# A helical minibinder against a MalT-like TPR protein

The target is a MalT-like TPR region domain-containing protein from *Candidatus* Cloacimonas sp., possibly one domain of it.

Target sequence: MMESNIGYLLLRMGAYNEAEQKAIQALRYFRTDCGPTNPRVAGAHLLMGQCMALRKEYNKAEKKLLLARSKYGRFFGKNSPDYAKTNLNLGDLYEMMGDIDKAERFWKKGARLLLKLMPEGLILAREAKVRLQKIETRHQQTKSAGGRKATVPAQNSENSA

Starting binder: DFDMPQSSDPKIRKLENLAFADGLMRQIEYMLKYQPDLSEAQRERLKAQYAHLQRLRRRIKAA

The predicted pose of the binder on its target:
Amino acid sequence: MMESNIGYLLLRMGAYNEAEQKAIQALRYFRTDCGPTNPRVAGAHLLMGQCMALRKEYNKAEKKLLLARSKYGRFFGKNSPDYAKTNLNLGDLYEMMGDIDKAERFWKKGARLLLKLMPEGLILAREAKVRLQKIETRHQQTKSAGGRKATVPAQNSENSA
Amino acid sequence: DFDMPQSSDPKIRKLENLAFADGLMRQIEYMLKYQPDLSEAQRERLKAQYAHLQRLRRRIKAA
Repeated sequence: MMESNIGYLLLRMGAYNEAEQKAIQALRYFRTDCGPTNPRVAGAHLLMGQCMALRKEYNKAEKKLLLARSKYGRFFGKNSPDYAKTNLNLGDLYEMMGDIDKAERFWKKGARLLLKLMPEGLILAREAKVRLQKIETRHQQTKSAGGRKATVPAQNSENSA
Repeated sequence: DFDMPQSSDPKIRKLENLAFADGLMRQIEYMLKYQPDLSEAQRERLKAQYAHLQRLRRRIKAA
């Protein structure tokens, strides 16, 4: 029960390897981890995915975050805070990967639901608002910059012509 | 994991981490005192987790 929570404390402390070891211990604790609908299994996969993302192991992180979301969807439903939170985390991952369009899609999906479900003063509602503000800020910067930050690989000149 | 975004102020982050650790320790105390169906193995695991949190709390304070 508490392994994943201790893992999140370790993650906050920057102790990513220790946090991942806690996620592994949590999975070992649940001997039925290959089939259970236990929310602790989903939480362990989420923690592992966050650790992998912070180590820039993006493909592995994506697999773990999607698995965690799937398990939360089955256990709590797709209109649940845990499911919505994993969409925020997937958005953060895609942002780290440079796929800003995907990041915004996942942030919007998670944040809209969290703001519907949660009172404004709660931390999940604040986290939802942070991501929506990131979207707004980027759109204002794009308008102001007029494309100055076009660091994407240049298109073929024939496509542009 | 709503804690991926954290305060950028190291002093505030330290206080947040202490509060997080303390909250988990209070939860373990509650379970050990009031949950009637804990097995002996579960009790031992909770006690080990509590001791681990005490060590982490000291690390947070020392940082």

The site centres on the target's first helix, where Ile6, Leu9, Leu10 and Met13 offer nonpolar surface amid charged residues such as Glu3, Arg12, Glu18 and Lys22. The 63-residue binder meets it with two helices and an N-terminal loop. All structures and binding effects here are computed predictions, not experimental findings.

Each round makes substitutions in the parent, the best binder so far, and compares the result with it. The parent stays unless a replacement is stated.

## Along the two helices

Round 1 makes Asn17Gly/Ile60Leu. Asn17, in the first helix, hydrogen-bonds to target Arg12, while Ile60, in the second, rests on target Met13. Predicted binding is essentially unchanged. Leucine keeps the Met13 contact and glycine gives up the hydrogen bond, which therefore seems dispensable.

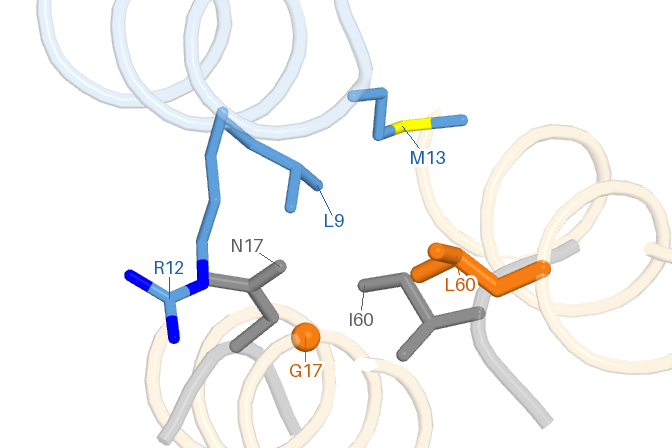
Asn17Gly/Ile60Leu near target Leu9, Arg12 and Met13, with old side chains gray, new ones orange and target residues blue. In every panel, a dashed line is a polar contact in that particular model; only those that persist from model to model count as bonds in the text.

Round 2 tries Ser8Ile/Gln49Asn. Ser8, in the loop, has no stable partner; Gln49, in the second helix, touches target Met2 and Ile6 and hydrogen-bonds to Glu3. The result is a predicted gain and becomes the parent. Asn49 hydrogen-bonds to both target Glu3 and Lys22, while binder His52 loses its bond to Lys22. An amide can donate to the acid and accept from the amine, and the shorter one may fit better, though Ile8, still out of contact, could contribute indirectly.

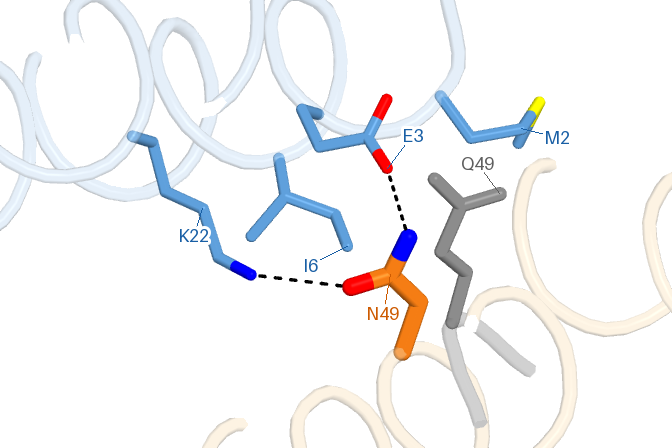
Gln49Asn among target Met2, Glu3, Ile6 and Lys22.

In round 3, Leu53Arg/Ile60Lys replaces second-helix residues lying against target Ile6 and Met13, respectively. A large loss is predicted, and no reliable binding mode emerges. Placing charges against nonpolar surface probably costs hydration with little in return.

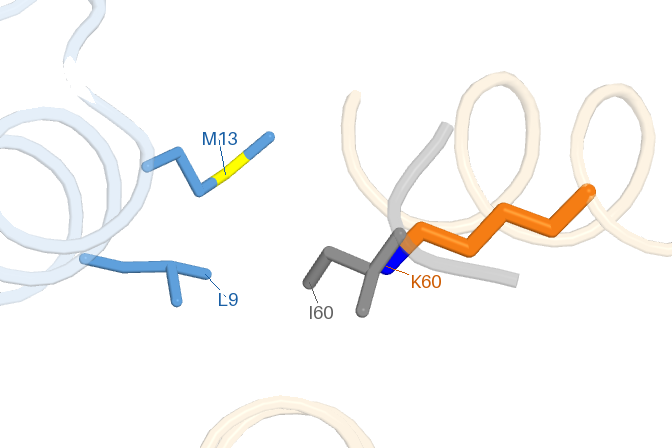
Ile60Lys, laid onto the parent's pose, beside target Leu9 and Met13.

Round 4 brings Asn17Gln/Gln42Asp. Asn17 touches target Leu9 and hydrogen-bonds to Arg12; Gln42, in the second helix, grazes target Asp33. This variant is predicted to bind more tightly and becomes the parent. Gln17 reaches the target's Arg12 backbone and Met13. Binder Phe2 gains a backbone hydrogen bond to target Arg131, while binder Glu16 loses its salt bridge to Arg12. Since Asp42 sits near a like charge, glutamine's longer reach is the more plausible benefit, but neither change is tested alone.

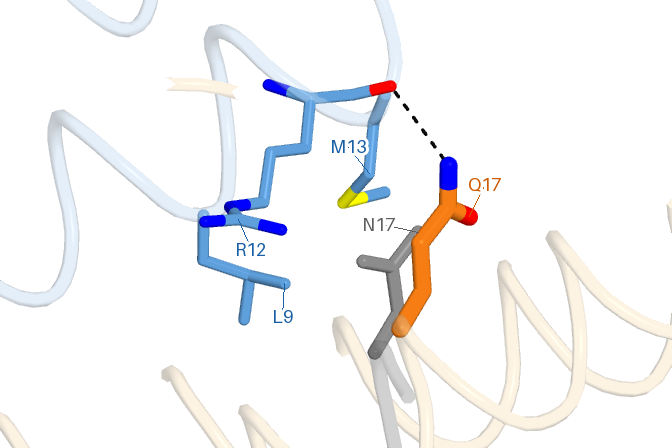
Asn17Gln with target Leu9, Arg12 and Met13.

## The loop and the first helix

Round 5 introduces Pro10Phe/Gln27Glu in the first helix. Pro10 makes no lasting target contact, and Gln27 lies against target Met2. The pair is predicted to impair binding. Glu27 keeps that contact and Phe10 finds none, but binder Phe2 loses its packing against target Gln50, Ala53 and Leu54. Proline's rigidity may help position the loop.

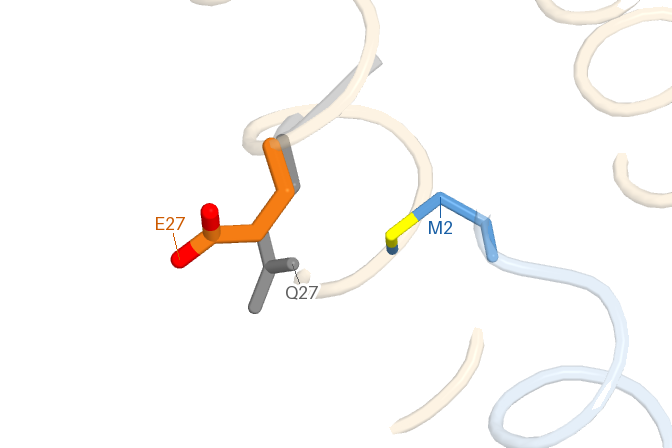
Gln27Glu next to target Met2.

Round 6 combines Gln6Met/Pro10Phe, pairing the same proline change with replacement of a loop glutamine that lies along target Arg12 and hydrogen-bonds to its backbone. Binding is predicted to weaken. The pose shifts, Met6 disengages and Phe10 meets Arg12. Binder Phe2 loses the same contacts as before, which casts suspicion on the shared Pro10Phe, although losing the glutamine's bond may also matter.

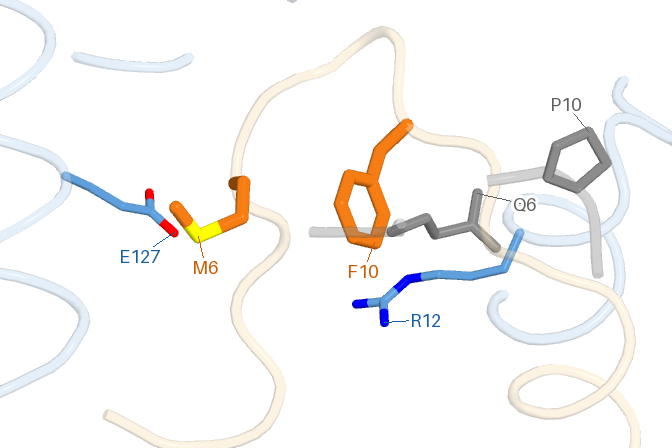
Gln6Met/Pro10Phe near target Arg12 and Glu127, with the parent laid onto the new pose.

## The face of the second helix

Round 7 tests Asn49Met/Leu56Tyr. In the parent, Asn49 touches target Ile6 and hydrogen-bonds to Glu3, Lys22 and the Met1 backbone; Leu56 covers target Leu9, Leu10 and Met13. The pair is predicted to be severely damaging. The binder docks differently, with Met49 on the patch leucine held and Tyr56 out of contact. Methionine cannot reproduce the amide's bonds, and tyrosine may be too bulky.

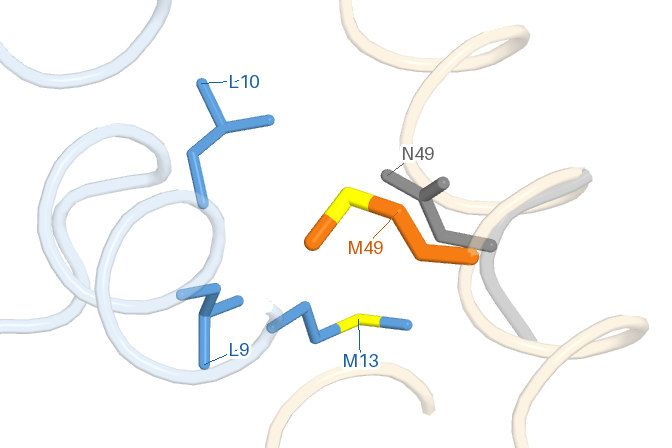
Asn49Met by target Leu9, Leu10 and Met13, with the parent laid onto the new pose.

Round 8 turns to His52Lys/Arg59Gly. His52 leans on target Lys22, and Arg59 touches target Met13 and forms a salt bridge with Glu18. The outcome is a predicted loss. Lys52 takes up a bridge to Glu18, but Gly59 contacts nothing, and binder Arg45 loses its bridge to target Asp33. The new ion pair apparently cannot offset these losses, and glycine may also loosen the helix.

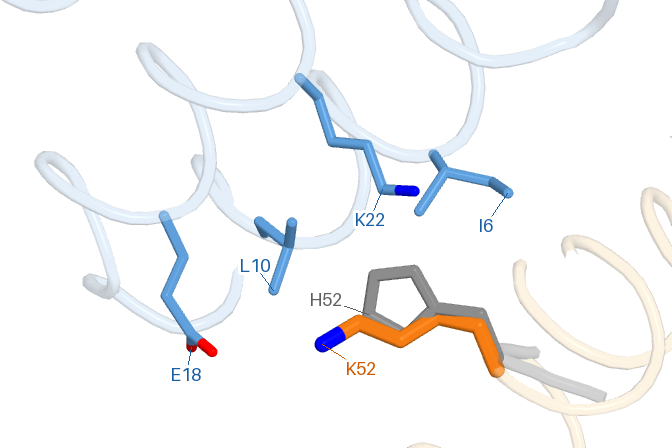
His52Lys among target Ile6, Leu10, Glu18 and Lys22.

In round 9, Leu53Ile/Leu56Asp alters the leucines on target Ile6 and on the Leu9, Leu10 and Met13 patch. The variant is predicted to bind far more weakly, without a dependable pose. A carboxylate on that oily patch is the likelier cause, though isoleucine's branching might also fit poorly.

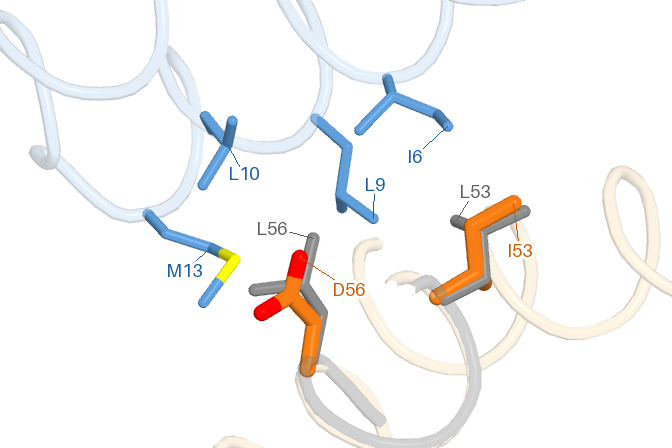
Leu53Ile/Leu56Asp, laid onto the parent's pose, facing target Ile6, Leu9, Leu10 and Met13.

## Asp3 and the surface around target Leu9

Round 10 makes Asp3Leu/Ala21Val. Asp3, in the loop, forms a salt bridge with target Lys85 but lies near Glu127; Ala21, in the first helix, just brushes target Leu9. A loss is predicted. Leu3 settles on target Leu54 and Val21 on Leu9, yet binder Gln17 leaves Met13, Phe20 leaves Arg12, and Phe2 loses its Arg131 bond. Valine may wedge the helix away.

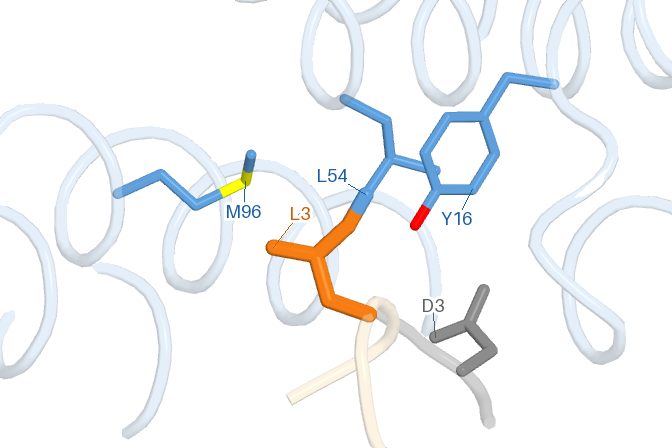
Asp3Leu near target Tyr16, Leu54 and Met96, with the parent laid onto the new pose.

Round 11, Asp3Ile/Phe20Met, replaces the same aspartate and a first-helix ring lying on target Tyr8, Leu9 and Arg12. The pair is predicted to be tolerated, with no clear gain. Met20 keeps those partners and Ile3 meets target Asp92 and Met96, while binder Phe2 loses Leu54 and the Arg131 bond. Position 3 seems able to do without its charge, making Val21 the stronger suspect in round 10.

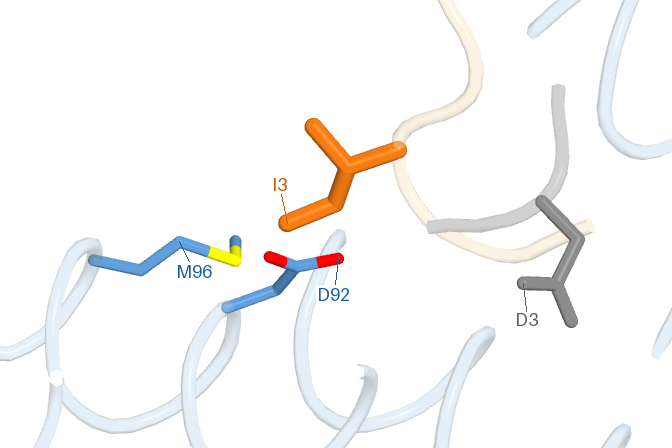
Asp3Ile beside target Asp92 and Met96, with the parent laid onto the new pose.

## Around the target's N-terminal end

Round 12 applies Ala21Asp/Ile28Leu to the alanine beside target Leu9 and a first-helix isoleucine resting on target Met2. Predicted binding falls steeply, and the model finds no convincing complex. Ile28Leu is chemically mild, so a charge crowded against Leu9 is the readier explanation.

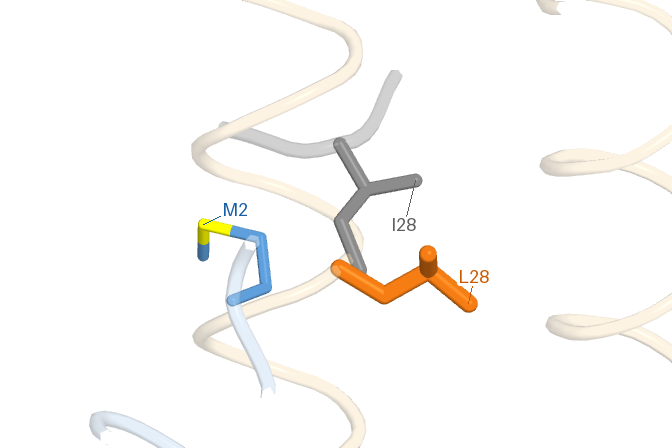
Ile28Leu, laid onto the parent's pose, next to target Met2.

Round 13 tries Arg45Phe/Leu56Gln. Arg45, in the second helix, lies against target Met1 and Tyr29 and forms salt bridges with Glu3 and Asp33; Leu56 sits on the nonpolar patch. The pair is predicted to impair binding greatly, leaving the pose uncertain. Either change could be responsible: phenylalanine cannot pair with the acids, and glutamine brings polarity to a greasy surface.

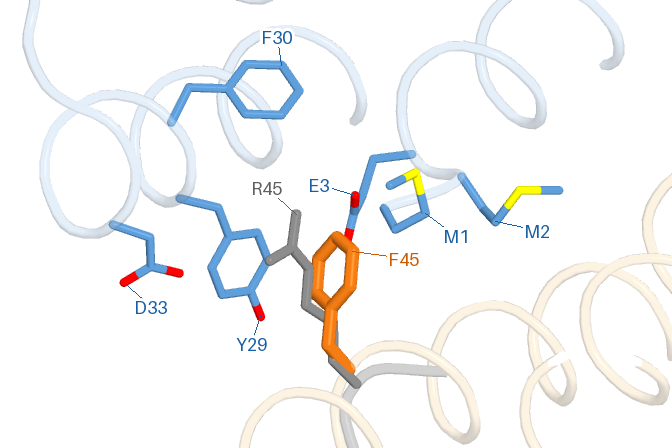
Arg45Phe, laid onto the parent's pose, among target Met1, Glu3, Tyr29 and Asp33.

In round 14, Ala21Leu/Asn49Val changes the small residue near target Leu9 and the amide bonded to target Met1, Glu3 and Lys22. A large predicted loss follows, with no trustworthy pose. Valine's side chain cannot hydrogen-bond, and leucine may overfill a space suited to alanine.

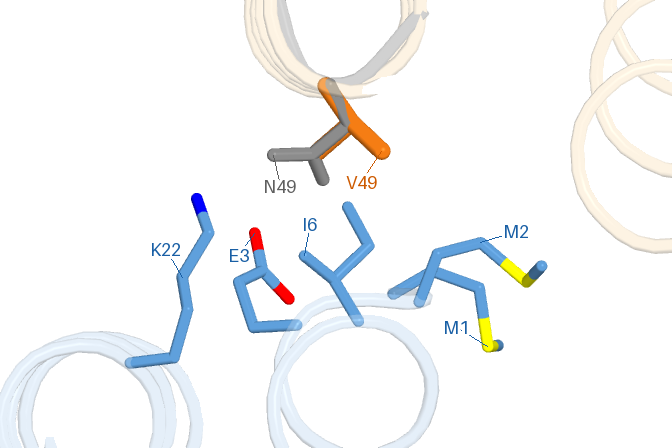
Asn49Val, laid onto the parent's pose, among target Met1, Glu3, Ile6 and Lys22.

## The loop's tip and position 20

Round 15 makes Asp1Ser/Phe20Met. Asp1 only skims target Asp92, Arg131 and Lys134, while Phe20 covers target Tyr8, Leu9 and Arg12. The predicted effect is neutral. Ser1 has no steady partner, binder Phe2 loses its Arg131 bond, and Met20 again preserves the packing, suggesting that an aromatic ring is optional there.

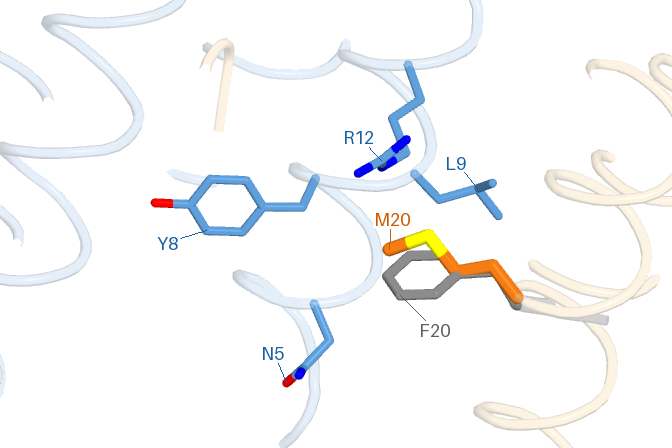
Phe20Met against target Asn5, Tyr8, Leu9 and Arg12.

Round 16 introduces Phe2Met/Phe20Tyr. Alongside the ring at 20, it changes Phe2, which nestles among target Gln50, Ala53, Leu54, Asn89, Asp92 and Met96 and bonds through its backbone to Arg131. The variant is predicted to bind more weakly. Met2 of the binder retains only Gln50 and Leu54. Tyr20 keeps target Leu9 and hydrogen-bonds to the Asn5 backbone but leaves Tyr8 and Arg12. Reduced packing at either position could explain the loss.

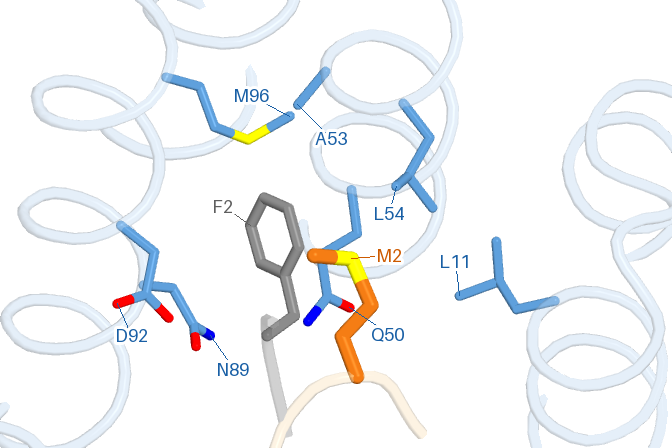
Phe2Met among target Gln50, Ala53, Leu54, Asn89, Asp92 and Met96.

Round 17 tests Asp3Tyr/Met4Lys, replacing the aspartate paired with target Lys85 and a loop methionine that grazes target Arg12. Little change in binding is predicted. Tyr3 lies on target Leu54 and Met96, Lys4 finds no partner, and binder Phe2 loses its Arg131 bond. New packing may balance the lost polar contacts.

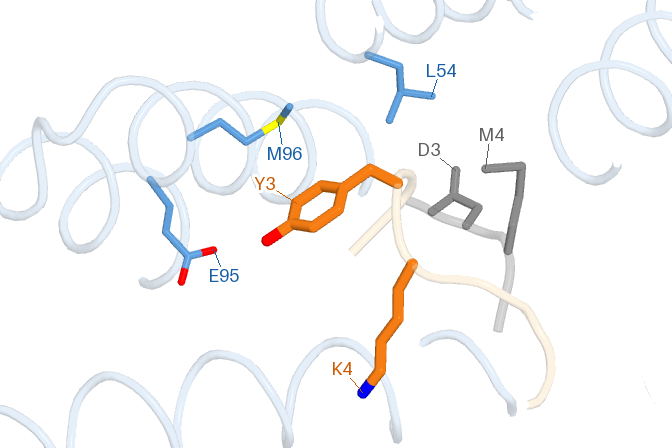
Asp3Tyr/Met4Lys near target Leu54, Glu95 and Met96, with the parent laid onto the new pose.

## The assembled interface

The best design is the parent from round 4, carrying Ser8Ile/Asn17Gln/Gln42Asp/Gln49Asn. It is predicted to bind far more tightly than the starting binder, with a confidently modelled interface.

Final binder: DFDMPQSIDPKIRKLEQLAFADGLMRQIEYMLKYQPDLSEADRERLKANYAHLQRLRRRIKAA

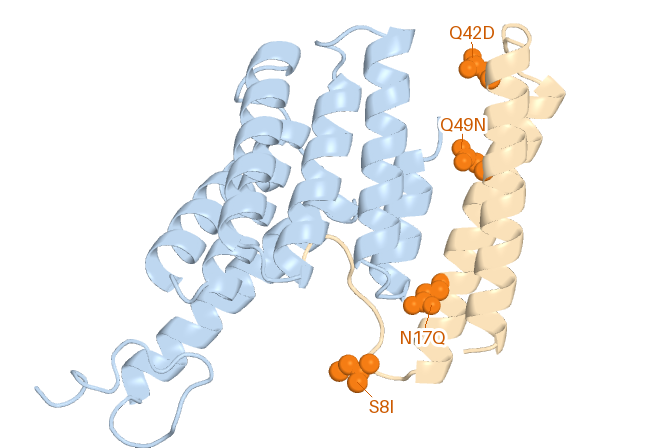
The final complex, with the target pale blue, the binder pale orange and substituted side chains as orange spheres.

Because substitutions came in pairs, preferences at single positions are inferences. The predictions favor a nonpolar core: binder Leu53 on target Ile6, Leu56 on target Leu9, Leu10 and Met13, and isoleucine or leucine at 60 on Met13. On the binder's first helix, they favor phenylalanine or methionine at 20 and a small alanine at 21, with Leu24 and Ile28 retained against target Met2.

Around that core, they favor polar side chains of matching reach: Asn49 between target Glu3 and Lys22, Gln17 at the target's Arg12 backbone, and arginines at 45 and 59 facing the target's acids. The binder's Phe2 appears to anchor the loop, perhaps helped by Gln6 and Pro10, whereas positions 1, 3 and 4 seem permissive. The changes to avoid, on these predictions, are charge or polarity in the core, extra bulk at 21, nonpolar residues at 49, and alterations that pull Phe2 from its pocket.